Student: A tryptophan sits among the hydrophobic residues of this site on the WGR domain-containing protein from Micromonosporaceae. What does an antibody Fv need to fit there?

The target sequence is MGRVEHWFNRSYRAGRRDVYLLRTPTGWQVVGREGGSGGREVTYYFDDEAEARRMVQAMKDAVPAHLGNWALMPQPPGR

The starting Fv is VH: EVQLVESGGGLVQPGGSLRLSCAASGFTLRYYSMSWVRQAPGKGLEWVSLIFPGGSRTYYADSVKGRFTISRDNSKNTLYLQMNSLRAEDTAVYYCARNKLIFLGWILAVWGQGTLVTVSS VL: DIQMTQSPSSLSASVGDRVTITCQASQDISYYLNWYQQKPGKAPKLLIYDADNLETGVPSRFSGSGSGTDFTFTISSLQPEDIATYYCQQDDNGIFTFGQGTKVEIK

The predicted pose of the binder on its target:
């Protein structure tokens, strides 16, 4: 399982949102987290990369506008 | 316009089966968590089942687990609830509902008008 | 499992009155609580999500507040079209519970 993308909305504490796109041996996962480390998260599962990427965009678009200042975080080396 | 329309309700004897359908329009069903919620006559709302986007994860209330199966057909933009081994206490109006597409939480943002299931001898 | 208790079970108020409904969770649910309106003979409608966020198109006379175990829903100035039963709802990792409902009448 490898993290392909990490989006961060540049907000902190309760306003923090993170979206992760992961490649797994059997497909793709999209993880949304609210409130940073230890915050509530949801994982969605997809067979297809394009579907997973559409979910990433849908999750980013779902936040209130003032929380939608998204940045793509740097990838780990070798990914 | 975003819309959900349930169908397939009716009168059925105890032990019988029904399949409910929920036709979605104005949005692509595959990207949303979908729920069934029921309401017995004169009573409150009771969550029944949830299916995640992609269709690989399903959840059920204890009262229906093993008897009901939620599924979807994304090519028809339709959600289903297969109800087996029906009991009198399953008598209710059944609503399908779409979750708000948000990070977390099961927030039922769009509701259908409901379909009545009556389980009686 | 989490139990949700609403108060009152019913109430009667005049047009223009401030109406307050409370919802208490059996354990801490942070701010993960939603409010729905159900008019007679109709499907429920989402009004408030995550304790205090007003759903799009919902009039500003509706509001919510609270966190943890104690939540409040308020209609600042009751209108004739607000006759309905109001439900609170929480989620618990894909399993969610509704309160028993509060019936609001005009008188």
């Amino acid at each position: 399982m490898g993290r392909v993308e990490h989006w961060f909305n540049r907000s902190y504490r309760a306003g923090r949102r993170d979206v992760y796109l992961l490649r797994t041996p059997t497909g793709w996962q999209v993880v949304g987290r609210e409130g940073g480390s230890g915050g509530r998260e949801v994982t969605y599962y997809f067979d297809d990369e394009a579907e997973a990427r559409r979910m990433v965009q849908a999750m980013k678009d779902a936040v209130p506008a003032h929380l939608g200042n998204w940045a793509l975080m740097p990838q780990p080396p070798g990914r | 316009e975003v819309q959900l329309v349930e169908s397939g309700g009716g009168l059925v004897q105890p032990g019988g089966s029904l399949r409910l359908s929920c036709a979605a329009s104005g949005f692509t069903l595959r990207y949303y968590s979908m729920s069934w919620v029921r309401q017995a006559p004169g009573k409150g709302l009771e969550w029944v089942s949830l299916i995640f986007p992609g269709g690989s994860r399903t959840y059920y209330a204890d009262s229906v687990k093993g008897r009901f199966t939620i599924s979807r057909d994304n090519s028809k933009n339709t959600l289903y609830l297969q109800m087996n081994s029906l009991r009198a206490e399953d008598t209710a109006v059944y609503y399908c509902a779409r979750n708000k597409l948000i990070f977390l939480g099961w927030i039922l943002a769009v509701w259908g008008q409901g379909t009545l299931v009556t389980v009686s001898s | 499992d989490i139990q949700m208790t609403q108060s009152p079970s019913s109430l009667s108020a005049s047009v223009g009155d401030r109406v307050t409904i409370t919802c208490q969770a059996s354990q801490d649910i942070s701010y993960y609580l939603n409010w729905y309106q159900q008019k007679p003979g109709k499907a429920p409608k989402l009004l408030i999500y995550d304790a205090d966020n007003l759903e799009t198109g919902v009039p500003s006379r509706f509001s919510g507040s609270g966190s943890g175990t104690d939540f409040t829903f308020t209609i600042s100035s009751l209108q004739p079209e607000d006759i309905a039963t109001y439900y609170c709802q929480q989620d618990d990792n894909g399993i969610f519970t509704f309160g028993q409902g509060t019936k609001v009448e005009i008188k």

Tutor: Every structure and outcome here is computed, and none is measured. Numbering runs sequentially along each chain, with antibody residues marked heavy or light; the rest belong to the target.

That tryptophan, Trp70, joins Val19, Met59 and Val63 around heavy Phe103 of CDR-H3. Next door, heavy Leu104 lies against the strand residues Glu34, Arg40, Glu41 and Val42. CDR-H2 meets Tyr44, Tyr45 and the helix carrying Met55, while the light chain faces Glu34 and Arg40.

Student: With that as the parent sequence, what does heavy Phe103→Lys/heavy Leu104→Asn/light Asp50→Asn do?

Tutor: It is predicted to be strongly deleterious. The mutant has no reliable pose, so its contacts are unknown. Making two hydrophobic CDR-H3 residues charged or polar probably costs more than is gained by easing repulsion between light Asp50 and Glu34.

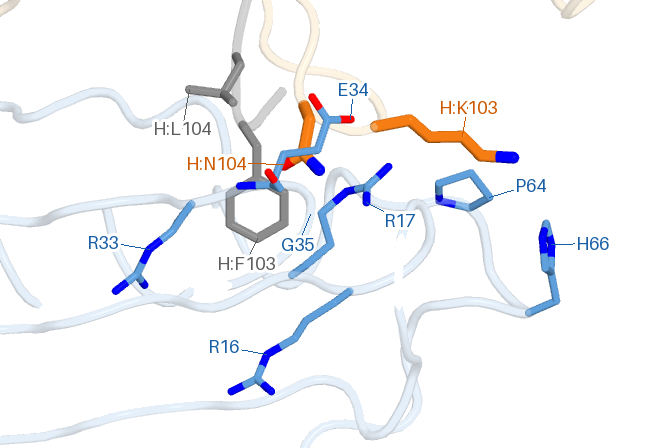
Heavy Phe103→Lys/heavy Leu104→Asn overlaid on the parent pose, with old side chains gray, new ones orange, and target residues including Arg17 and Glu34 blue. Only one of the repeated predictions is pictured each time, with dashes for its possible hydrogen bonds; a bond that most other predictions lack is treated as absent in the text.

Student: And heavy Arg30→Ser/light Tyr31→Lys/light Tyr32→Leu?

Tutor: This ranks far higher and becomes the parent sequence. Heavy Arg30 in CDR-H1 sits near Arg54, and serine makes no lasting contact, plausibly relieving repulsion between positive charges. Both CDR-L1 tyrosines contact Glu34, whereas their replacements only graze Arg40. The pose also shifts, and heavy Ser56 gains hydrogen bonds to Glu51. No single substitution can take the credit.

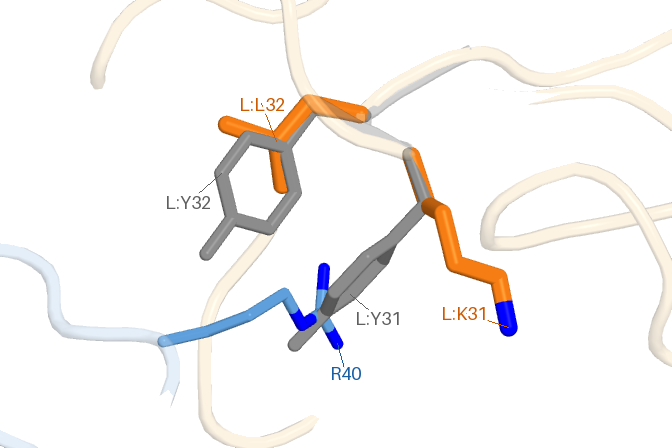
Light Tyr31→Lys/light Tyr32→Leu near target Arg40, with the old binder overlaid on the new pose.

Student: How about heavy Phe103→Arg/light Ser30→Tyr?

Tutor: Affinity is expected to fall sharply, and the mutant cannot be placed with confidence. Light Ser30 only brushes Arg40 in the parent, while heavy Phe103 occupies the hydrophobic pocket. Putting a charge there is the likelier problem.

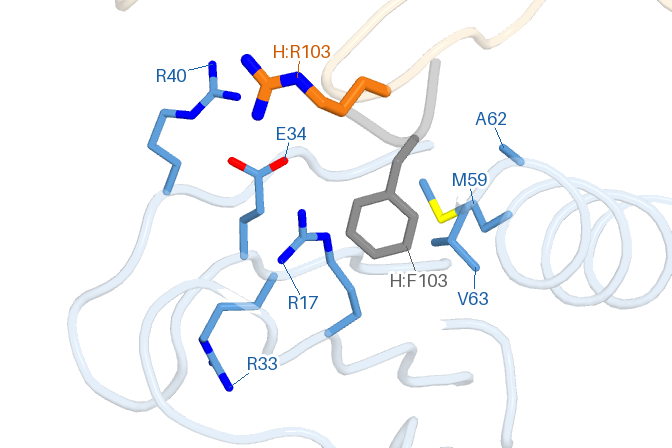
Heavy Phe103→Arg overlaid on the parent pose, near target Arg17, Met59 and Val63.

Student: What happens with heavy Leu104→Ile/light Leu32→His?

Tutor: It ranks far lower, again without a trustworthy pose. Heavy Leu104 rests on Gly32, Glu34, Arg40 and Val42, and isoleucine, branching closer to the backbone, may fit that surface poorly. The histidine near Arg40 could also contribute.

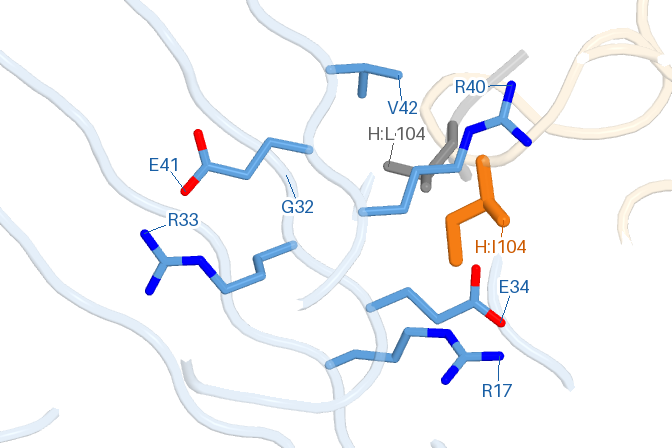
Heavy Leu104→Ile beside target Glu34, Arg40 and Val42.

Student: And heavy Phe52→Leu/heavy Leu104→Phe/light Ser30→Asp?

Tutor: That is predicted to be deleterious. In CDR-H2, heavy Phe52 packs against Phe46 and Met55, and leucine holds neither. Heavy Phe104 still covers the strands, but heavy Phe103 loses Trp70, suggesting that the larger neighbor displaces it. A new salt bridge from light Asp30 to Arg40 apparently cannot compensate.

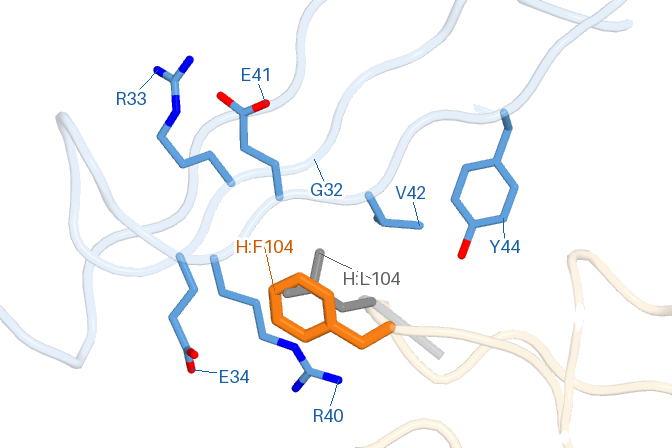
Heavy Leu104→Phe against target Glu34, Arg40, Glu41 and Val42.

Student: What about heavy Pro53→Met/heavy Arg57→Ser/light Ser30→Gly?

Tutor: These are expected to enhance affinity, and all are carried forward. Heavy Pro53 has no stable contact in the parent, whereas methionine packs against Arg54 and Met55 and hydrogen-bonds to Glu51 through its backbone. The backbones of heavy Gly54 and Gly55 also engage Glu51. Replacing proline frees a backbone NH, which may help the loop cradle that carboxylate. Heavy Ser57 gives up Tyr45 but keeps Phe46, and light position 30 still just skims Arg40.

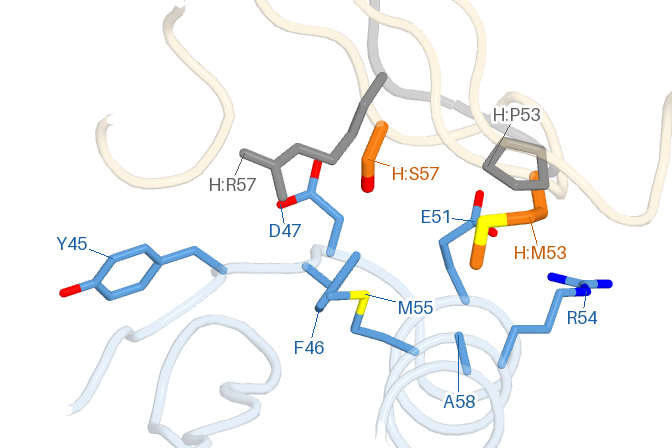
Heavy Pro53→Met/heavy Arg57→Ser with target Phe46, Glu51, Arg54 and Met55.

Student: How does heavy Phe52→Asp/heavy Ser56→His/light Asp91→Glu fare?

Tutor: It ranks far lower. Aspartate loses the ring's packing against Tyr44, Phe46, Glu51 and Met55, and brings negative charge toward an acidic patch. Histidine trades serine's hydrogen bonds with Asp48 and Glu51 for bonding to Asp47, and both neighboring glycines release Glu51. Light position 91 contributes little contact either way, so disruption of CDR-H2 seems the better explanation.

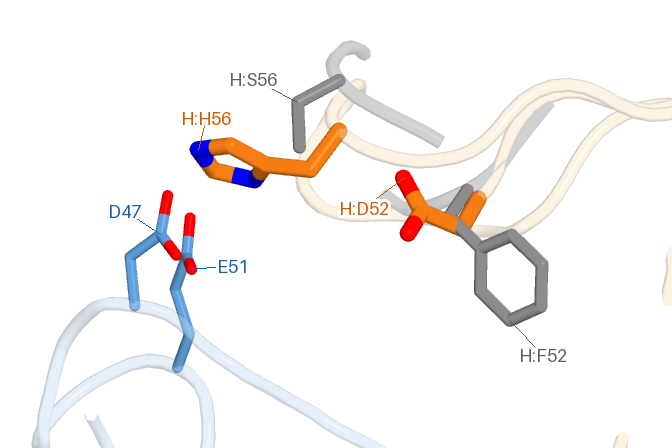
Heavy Phe52→Asp/heavy Ser56→His near target Asp47 and Glu51, with the old binder overlaid on the new pose.

Student: And heavy Met53→Trp/heavy Trp106→Phe/light Gly30→Ser?

Tutor: The prediction is neutral, so the parent sequence stays. Heavy Trp53 extends the helix contact to Ala58, and light Ser30 meets Arg40. In CDR-H3, heavy Phe106 still packs against Tyr44 and Met55 but lacks tryptophan's hydrogen bond to Tyr44. Heavy Phe52 also loses some packing, so gains and losses may cancel.

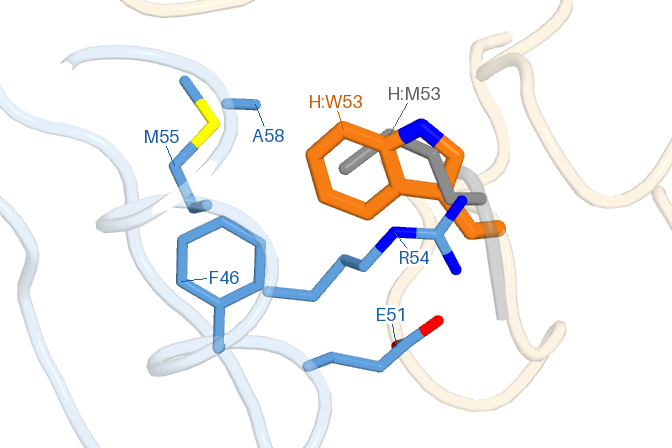
Heavy Met53→Trp beside target Arg54, Met55 and Ala58.

Student: What does heavy Ser57→Tyr/heavy Leu104→Phe/light Asn93→Asp do?

Tutor: It is expected to reduce affinity greatly. Tyrosine adds hydrogen bonds to the backbone of Asp47 and Asp48, but light position 93 in CDR-L3 loses Val42, and heavy Leu101 loses Met55. As in the earlier mutant with heavy Phe104, heavy Phe103 parts from Trp70. Extra contacts at the edge seem a poor exchange for central packing.

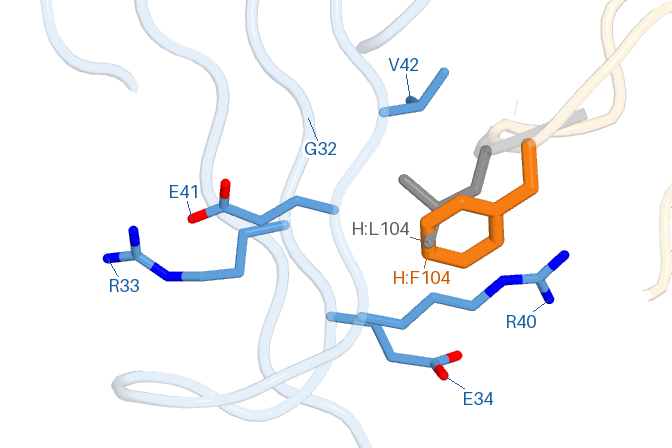
Heavy Leu104→Phe near target Gly32, Glu34, Arg40 and Val42.

Student: What about heavy Thr58→Ala/heavy Lys100→Arg?

Tutor: The pair is predicted to be beneficial and joins the parent sequence. Neither position, in CDR-H2 or CDR-H3, holds a steady target contact before or after, so direct contacts do not explain it. Elsewhere, light Asp28 gains a salt bridge to Arg40 and heavy Leu104 reaches Glu41, perhaps through small loop adjustments.

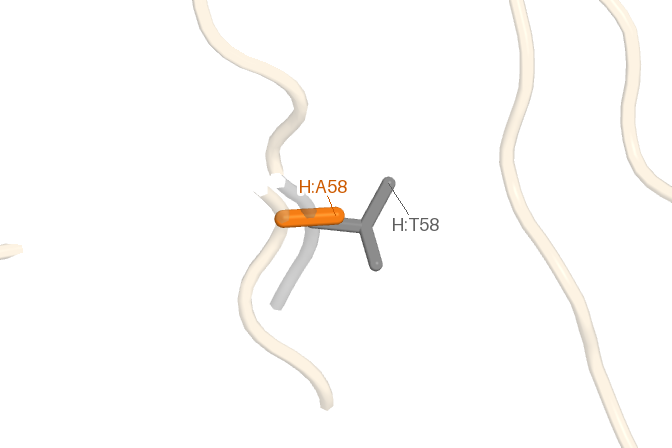
Heavy Thr58→Ala, with no target residue close enough to draw.

Student: And heavy Ser57→Asn/heavy Leu104→Gln/light Asp28→Glu?

Tutor: This mutant ranks lower. Asparagine hydrogen-bonds to the Tyr45 backbone, while heavy Tyr59 loses its own bond there. Glutamine bonds to Gly32 and Arg40 but gives up leucine's packing against Glu41 and Val42. Light Glu28 keeps the charge yet loses the salt bridge. The new polar contacts probably do not repay those losses and the cost of shedding water.

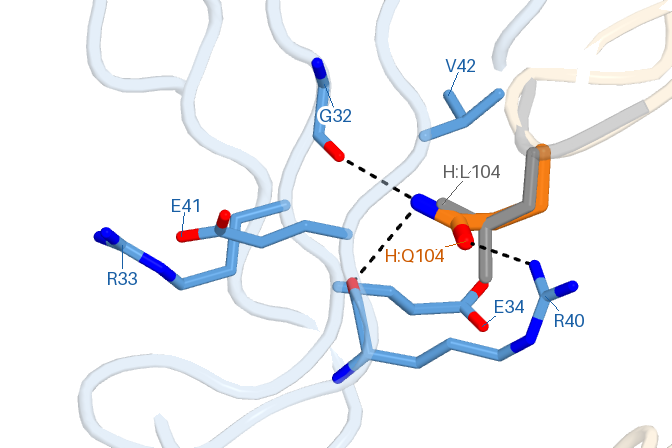
Heavy Leu104→Gln with target Gly32, Arg40 and Val42.

Student: How does heavy Met53→Trp/heavy Ser57→Thr/heavy Trp106→Phe compare?

Tutor: It ranks about level with the parent sequence and is not kept. Tryptophan again reaches Ala58, and threonine adds contacts with Tyr45, Asp47 and Glu51. Possibly offsetting these, heavy position 106 loses its Tyr44 hydrogen bond, heavy Phe52 loses Met55, and light Asn93 loses Val42.

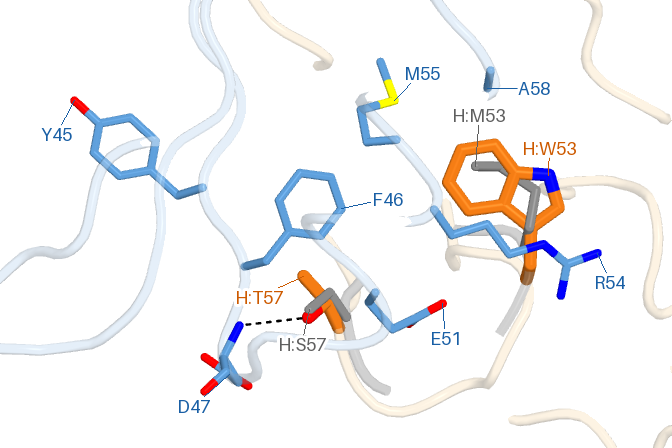
Heavy Met53→Trp/heavy Ser57→Thr near target Phe46, Glu51 and Ala58.

Student: What of heavy Gly105→Ser/heavy Trp106→Phe?

Tutor: Affinity is expected to stay much the same, and the parent stands. Heavy position 105 only grazes Tyr44 as either residue. Phenylalanine preserves the packing against Tyr44 and Met55, which suggests that the ring matters more than the lost hydrogen bond.

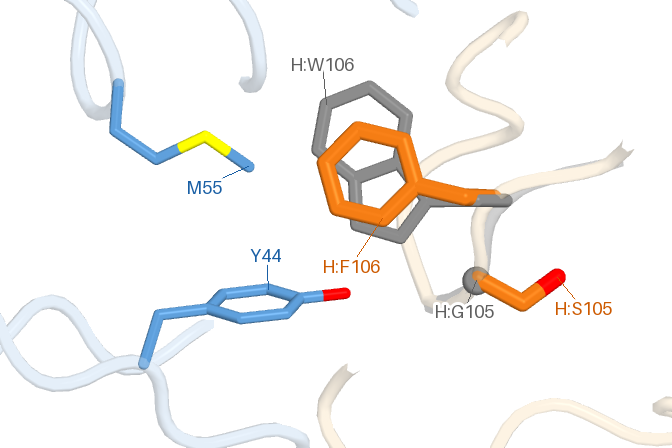
Heavy Gly105→Ser/heavy Trp106→Phe beside target Tyr44 and Met55.

Student: And heavy Met53→Gln/heavy Ile107→Asp/light Gly30→Ser?

Tutor: That combination is predicted to be strongly deleterious. Glutamine keeps Arg54 but loses the hydrophobic Met55. Light Ser30 meets Arg40, while the light Asp28 salt bridge disappears. Heavy position 107 has no lasting target contact in either form, though a charge there might destabilize CDR-H3 itself.

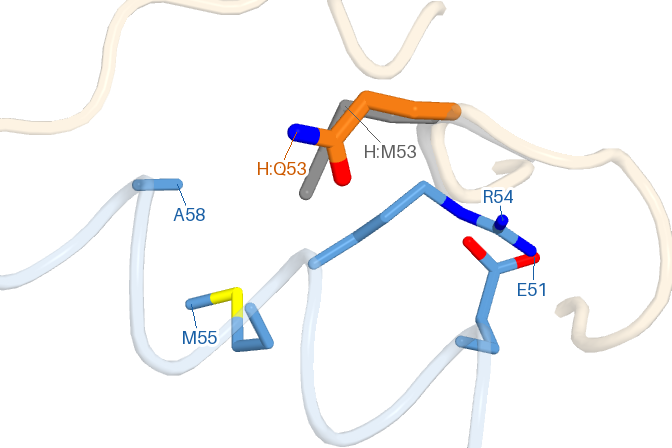
Heavy Met53→Gln near target Arg54 and Met55.

Student: How about heavy Trp106→Phe/heavy Leu108→Phe?

Tutor: It is predicted to be neutral and is not carried forward. Heavy Phe106 once more retains the packing without the hydrogen bond, and neither residue at heavy position 108 steadily engages the target.

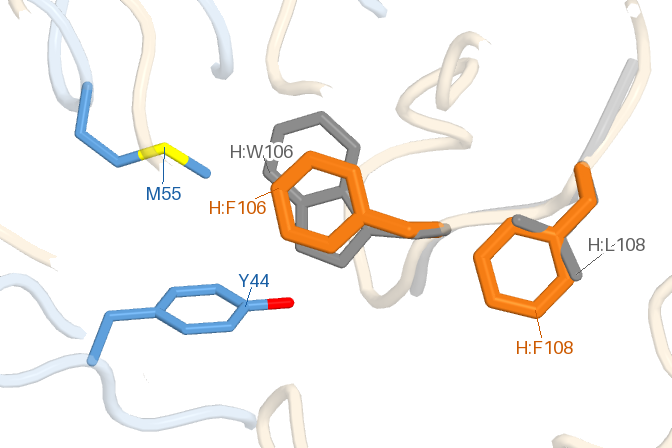
Heavy Trp106→Phe/heavy Leu108→Phe with target Tyr44 and Met55.

Student: And heavy Phe103→Leu/heavy Leu104→Ile/light Asp91→Tyr?

Tutor: It ranks far lower, with no dependable pose. Leucine may underfill the pocket that phenylalanine occupies, but isoleucine also appears in an earlier low-ranking mutant, and tyrosine adds bulk where light Asp91 just brushes Tyr44. Their effects cannot be separated.

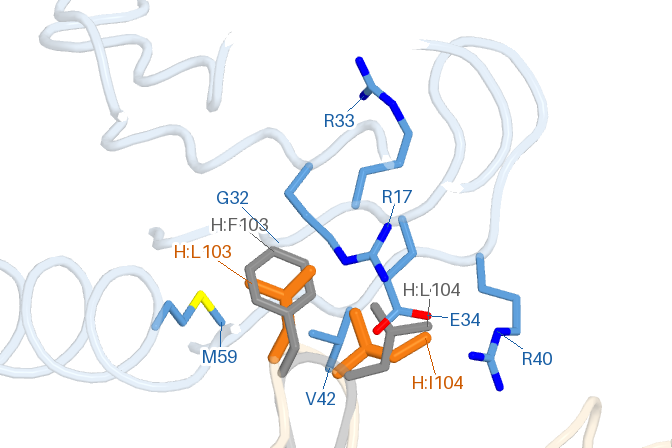
Heavy Phe103→Leu/heavy Leu104→Ile near target Arg17, Glu34, Val42 and Met59.

Student: Which design ranks highest overall?

Tutor: The one combining heavy Arg30→Ser/Pro53→Met/Arg57→Ser/Thr58→Ala/Lys100→Arg with light Ser30→Gly/Tyr31→Lys/Tyr32→Leu. It ranks far above the start, and its interface is predicted with confidence.

Its sequence is VH: EVQLVESGGGLVQPGGSLRLSCAASGFTLSYYSMSWVRQAPGKGLEWVSLIFMGGSSAYYADSVKGRFTISRDNSKNTLYLQMNSLRAEDTAVYYCARNRLIFLGWILAVWGQGTLVTVSS VL: DIQMTQSPSSLSASVGDRVTITCQASQDIGKLLNWYQQKPGKAPKLLIYDADNLETGVPSRFSGSGSGTDFTFTISSLQPEDIATYYCQQDDNGIFTFGQGTKVEIK

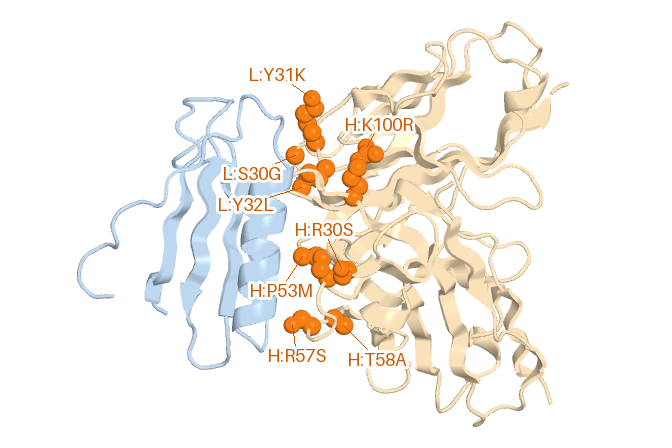
The final complex, with the target pale blue, the binder pale orange, and side chains that differ from the start as orange spheres.

Student: So what does this target want from a binder?

Tutor: The predictions favor a hydrophobic CDR-H3, with heavy Phe103 in the pocket by Trp70, heavy Leu104 on the strands and heavy Leu101 along the helix. Heavy position 106 accepts tryptophan or phenylalanine against Tyr44 and Met55.

In CDR-H2 they favor heavy Phe52 against Tyr44 and Phe46, methionine or tryptophan at heavy 53, and a small residue such as serine or threonine at heavy 57. Heavy Gly54, Gly55 and Ser56 supply hydrogen bonds around Glu51. At the rim, light Asp28 pairs with Arg40, and light Asn93 meets Val42 and Thr43.

They disfavor replacing heavy Phe52, Phe103 or Leu104, even with the hydrophobic alternatives seen here. Positive charge facing Arg54 and an acid at heavy 107 also look worth avoiding. These are inferences from grouped substitutions, but added hydrogen bonds repeatedly fail to improve the ranking when central packing is lost.